Fitting a minibinder to an FMN reductase-like protein

A surface that mixes hydrophobic side chains, charged groups and the backbone of a beta strand poses a chemical problem: a binder has to cover the greasy parts while replacing the hydrogen bonds that any buried polar groups once made with water. A 94-residue minibinder faced such a site on an NADPH-dependent FMN reductase-like domain-containing protein from Asticcacaulis. All structures here were computed, and every verdict on binding was a prediction drawn from them, not a measurement.

Target sequence: MTKLIAISGALRKASHTTALLRTLAKTAPDGVEIEVADVVDVPVYNQDLDVEPNPAAVETLRAQVNAADGIIIASPEYNYAMPGSTKNIIDWLSRPYGKAALVGKPVLIITTSPGSTGGVRAQSQIRGTLAAIGAHPLGGAEVVIAGIDKKFVDGDFADETNLKFILSSLDRLLAEITLRK

Starting binder sequence: SEEELEANLAFLEDLKDRLRDVVEDDDDLDDDQKERFEIALEYIHSVAKEMVEGGGPDMTIDEIGEFMVYQASLAEPGLAPEFAAALRAAQAAR

The predicted pose of the binder on its target:
């Protein structure tokens, strides 16, 4: 059983970015479990809080990422960049230094936008940040979902072309996980 | 304009076909690699179309073409020079 943890940088419950991840969790391939992390209570990174005992939400998230074989990070783009919430999650997962939960983890990055660009600029920022902390962001063509709000049917992500590519990218993530084991 | 939109969409279609030909004509890629690229290429083209059809002026048609080549080059890094040449050929054909 391959375990993936999916993390949305969008905190609001009605987010289409989070809803996309829930669709992927419901349609996970045989032998794969995708769990969508609950990150709403993760506080803004503050080194004074990064001591034992850690905030409960951080402790939970670090444990989930540590136990996962691979990570899916889905994030909207605001102001030509990743949201503060996305960066904050990564900041907590980049610690403790030398033993961070994201170190060595294969990561599939998905960016989203209601607009036409689909978060292309956030892709570069998230990738660069993950690489710098020692995670392994997946190579290949980037998953950039434009017009995400228009791509749902009955609450599930339903755009055929985008879904086919997302699933192809997930297969590449799974292959990377296998090679590293 | 409607005429400019149609020309831009035709450009993206032509670029897609040229990028496909680069991969299909490659002797070193196997059938699975070519099929994976086709899935990526249809997706890349669909994103580029949304950029053009969305009416947002934050990217020029040349920048959108460069986006397609960038993503294709991430999908098949060994063919990046050929993808760049395909862009120049599509631009010249306009």

At the start, the binder met the target through Ile39, Ala40, Tyr43, Val47 and Glu50 on its second helix, and Gln71 and Leu74 on its third. Each new design added one mutation to the best design so far, the incumbent, and was compared with it.

M59F, in a binder loop, made predicted binding stronger. The methionine had no steady contact with the target, whereas the phenylalanine rested against target Thr117. A rigid ring can cover a threonine's methyl group, although the new contact alone did not establish the cause of the gain. This design became the incumbent.

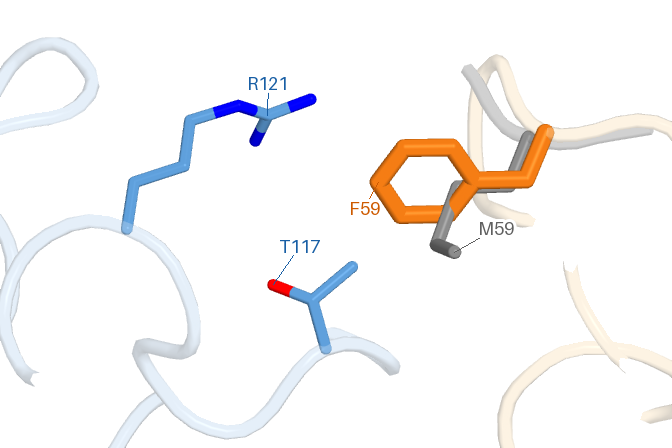
M59F with target Thr117 and Arg121, showing the old side chain in gray, the new one in orange and target residues in blue. Each close-up shows one of several predicted models, with close polar atoms joined by dashes; some don't hold up in repeat predictions, and the text doesn't count them.

G56D, in the same loop, seemed neutral for modelled binding. The glycine had only grazed target Ser116, and the aspartate found no lasting partner. Its carboxylate probably stayed in water, where it would add little to the interface. The incumbent kept Gly56.

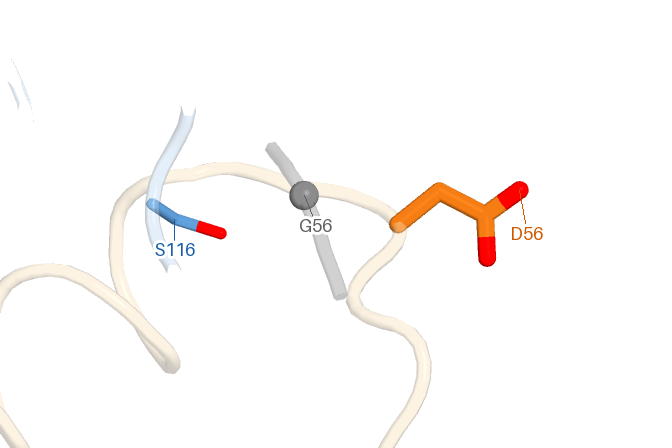
G56D in the binder loop, with target Ser116.

With I39W, on the second helix, predicted target engagement was reduced relative to the incumbent. Isoleucine had packed against target Lys164 and Phe165, which the tryptophan hardly touched. Elsewhere, binder Ala40, Tyr43 and Leu74 lost their packing against target Phe165, Val144 and Ala141, respectively. Tyr43 picked up target Thr161, and binder Arg36 came against the like-charged target Arg172. The bulky indole apparently shifted the whole fit, and the mutation was dropped.

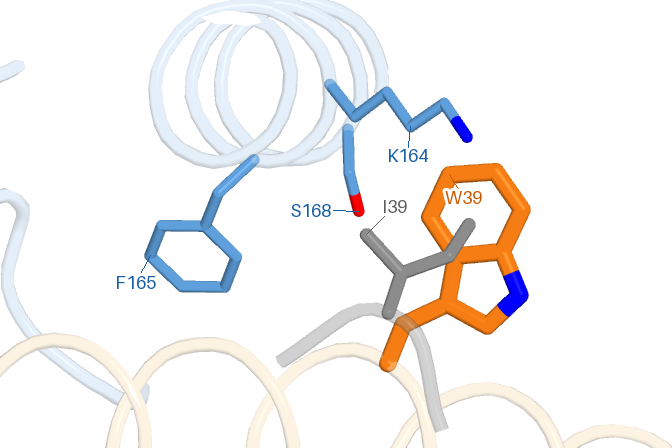
I39W with target Lys164, Phe165 and Ser168.

For S46G, also on the second helix, the call was weakened predicted binding. Serine had lightly brushed target Thr161 and Asn162, and glycine made no steady contact. Those light touches may have mattered, or glycine's flexibility may have loosened the helix that carried much of the interface. Ser46 stayed.

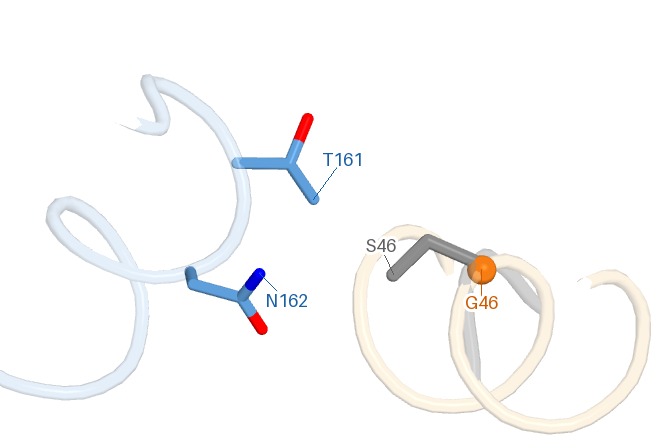
S46G with target Thr161 and Asn162.

Y43W made computed binding far weaker. From the second helix, tyrosine had hydrogen-bonded to the backbone of target Glu142 and Val144 while packing against Val144, Asn162 and Phe165. Tryptophan extended that packing to target Glu142 and Val143 and hydrogen-bonded to Asn162, and binder Met51 reached target Ser116, but the backbone bonds vanished. Extra contact was apparently poor compensation for leaving the strand's polar groups without their partner. The design was discarded.

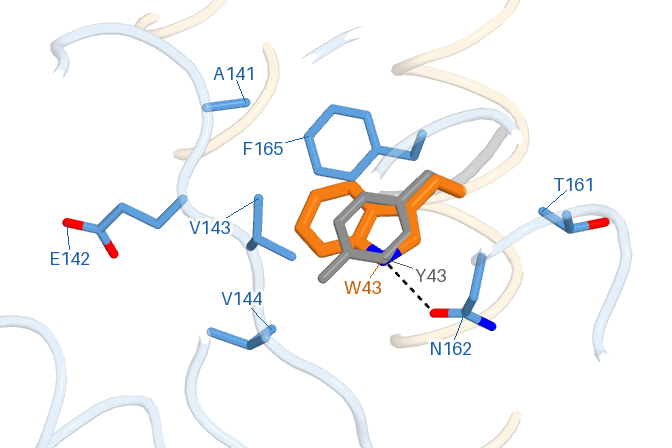
Y43W with target Glu142, Val143, Val144, Asn162 and Phe165.

Y43H seemed to help binding in the prediction. Histidine kept the hydrogen bond to the backbone of target Val144 and the packing against Val144 and Phe165. It gave up the backbone bond to target Glu142, but hydrogen-bonded to Asn162, where tyrosine had only packed. A compact ring that can both donate and accept hydrogen bonds plausibly suited this partly polar spot between a target strand and helix. Y43H joined M59F in the incumbent.

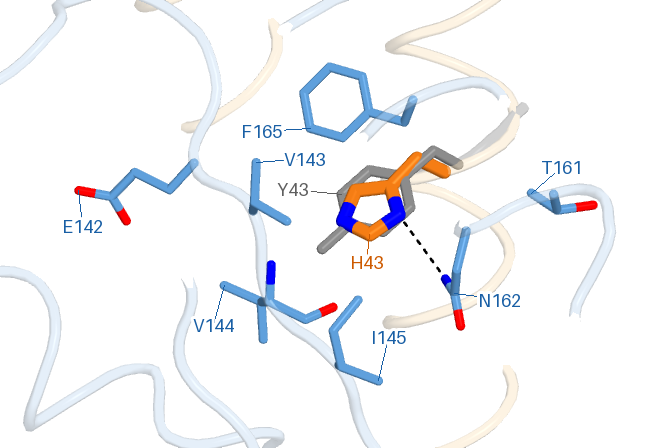
Y43H with target Glu142, Val144, Asn162 and Phe165.

The effect of F59A was to leave modelled target engagement comparable to the incumbent's. Alanine lost the loop's packing against target Thr117 and offered nothing in return. The ring therefore looked dispensable, at least with His43 present, and the earlier gain from M59F could not simply be credited to that contact. With no improvement, Phe59 was retained.

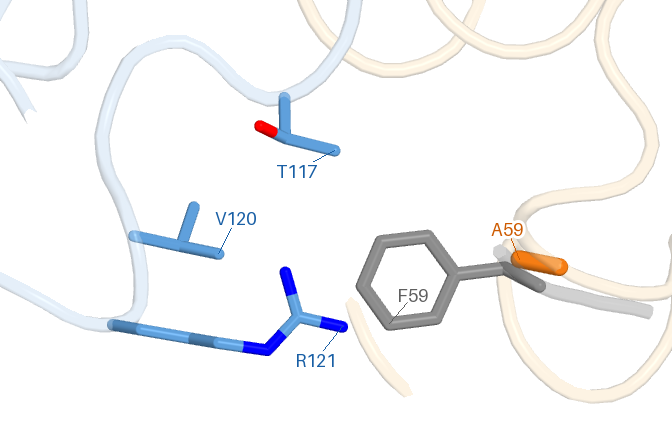
F59A with target Thr117, Val120 and Arg121.

For E50F, on the second helix, predicted binding was essentially unchanged. Glutamate had lain against target Ala146 and formed a salt bridge with Lys151. Phenylalanine gave up the bridge and spread over target Gly115, Ala146 and Gly147. Small residues leave room for a flat ring, so the added packing may have offset the lost charge pair. The incumbent kept Glu50.

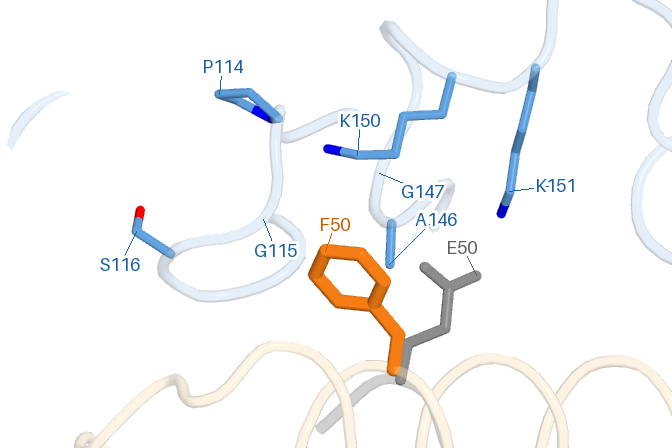
E50F with target Gly115, Ala146, Gly147 and Lys151.

I39A made predicted binding much weaker. Where isoleucine had sat against target Lys164 and Phe165, alanine only skimmed Phe165 and Ser168. A lysine's hydrocarbon stem and an aromatic ring together offer a hydrophobic surface, and a lone methyl group was probably too short to cover it. The mutation was not kept.

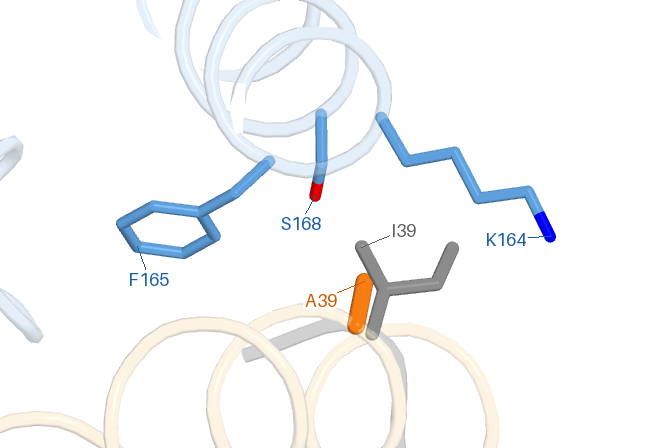
I39A with target Lys164, Phe165 and Ser168.

I39M seemed to hurt modelled binding severely. Methionine held on to target Lys164 and packed against Ser168, but lost isoleucine's contact with Phe165. Tryptophan, alanine and methionine had now all failed to pack properly against that ring, which suggested that isoleucine's branched shape mattered beyond its hydrophobicity. Ile39 remained.

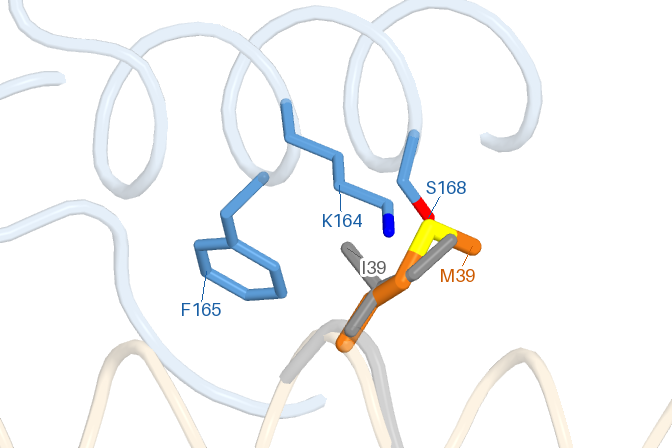
I39M with target Lys164, Phe165 and Ser168.

With H43T, computed target engagement was greatly reduced. The design could not be placed reliably on the target, so its contacts could not be read. Threonine is short and favors helices only weakly, and it may have been unable to reach target Val144, Asn162 and Phe165 as histidine had. The incumbent kept His43.

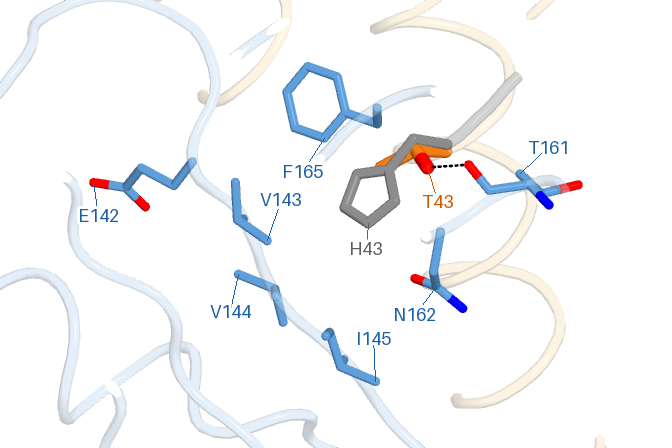
H43T with target Val144, Asn162 and Phe165.

For Y70N, on the third helix, the call was about the same predicted binding. Tyrosine had made only glancing contact with target Glu142, and asparagine made none that lasted, while binder Phe59 gained packing against target Arg121. The position appeared peripheral to the interface, and Tyr70 stayed.

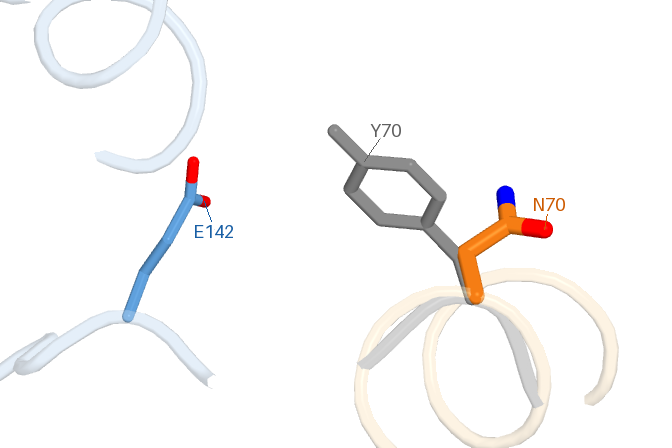
Y70N with target Glu142.

F67R, on the third helix, made predicted binding stronger. Phenylalanine had scarcely reached target Val120, whereas arginine packed against it, as a long side chain can while leaving its charged tip in water. Binder Met51 also settled against Val120, Phe59 met target Arg121, and His43 gained a hydrogen bond to the backbone of target Glu142. Arg67 formed no salt bridge, so the benefit may have come from a closer overall fit. F67R was carried forward with Y43H/M59F.

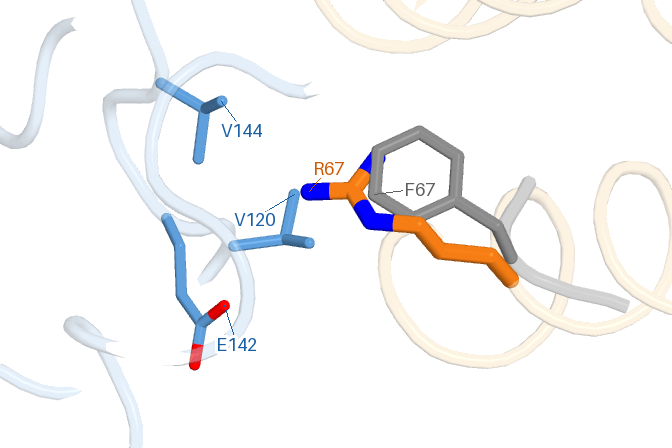
F67R with target Val120, Glu142 and Val144.

Q71H, one turn further along that helix, seemed to hurt computed binding badly. Glutamine had hydrogen-bonded to both the backbone and the side chain of target Glu142, but histidine merely leaned on that residue. Binder Met51 and Phe59 also lost their packing against target Val120 and Arg121, respectively. The ring probably could not reproduce the reach and geometry of the flexible amide, and Gln71 was retained.

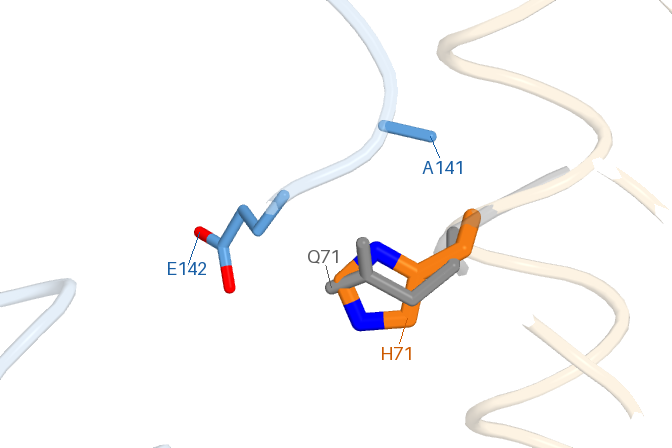
Q71H with target Ala141 and Glu142.

With E42L, on the second helix, expected target engagement was comparable to the incumbent's. Glutamate and leucine each just brushed target Thr161, and binder Leu74 lost its packing against target Glu142 at no evident cost. A hydrophobic side chain presumably had little to bury here. The mutation was left out.

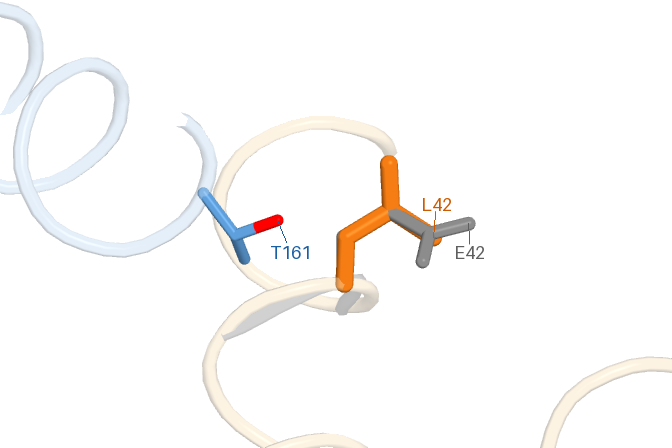
E42L with target Thr161.

The best design overall was Y43H/M59F/F67R. It was predicted to bind far better than the starting binder, and its interface was modelled with confidence.

Final binder sequence: SEEELEANLAFLEDLKDRLRDVVEDDDDLDDDQKERFEIALEHIHSVAKEMVEGGGPDFTIDEIGERMVYQASLAEPGLAPEFAAALRAAQAAR

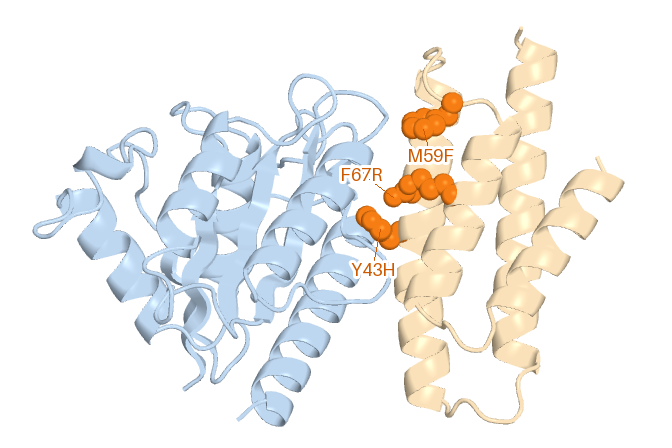
The whole final complex, with the target in pale blue, the binder in pale orange and the side chains of Y43H/M59F/F67R as orange spheres.

For this target, the predictions favored a binder that hydrogen-bonded to the backbone at target Glu142 and Val144 and packed closely against Phe165. Binder positions 39, 43 and 71 were the most demanding of those tested. They called for a branched isoleucine at 39 against target Lys164 and Phe165, a compact histidine at 43 linking the target backbone to Asn162, and a glutamine amide at 71 holding target Glu142.

Around that core, the predictions favored arginine at binder position 67, against target Val120. Phenylalanine at 59 covered target Thr117, Val120 and Arg121 in the final model, although alanine had done about as well before Arg67 was added. Position 50 accepted either a salt bridge or aromatic packing. Binder Ala40, Val47, Met51 and Leu74 supplied further packing, and Asp58 paired with target Arg121, but none of these was varied. The mutations at peripheral positions 42, 56 and 70 made little difference. The changes to avoid, by these predictions, were a bulkier, shorter or unbranched side chain at 39, tryptophan or threonine at 43, glycine within the helix at 46, and trading the hydrogen bonds at 71 for packing alone.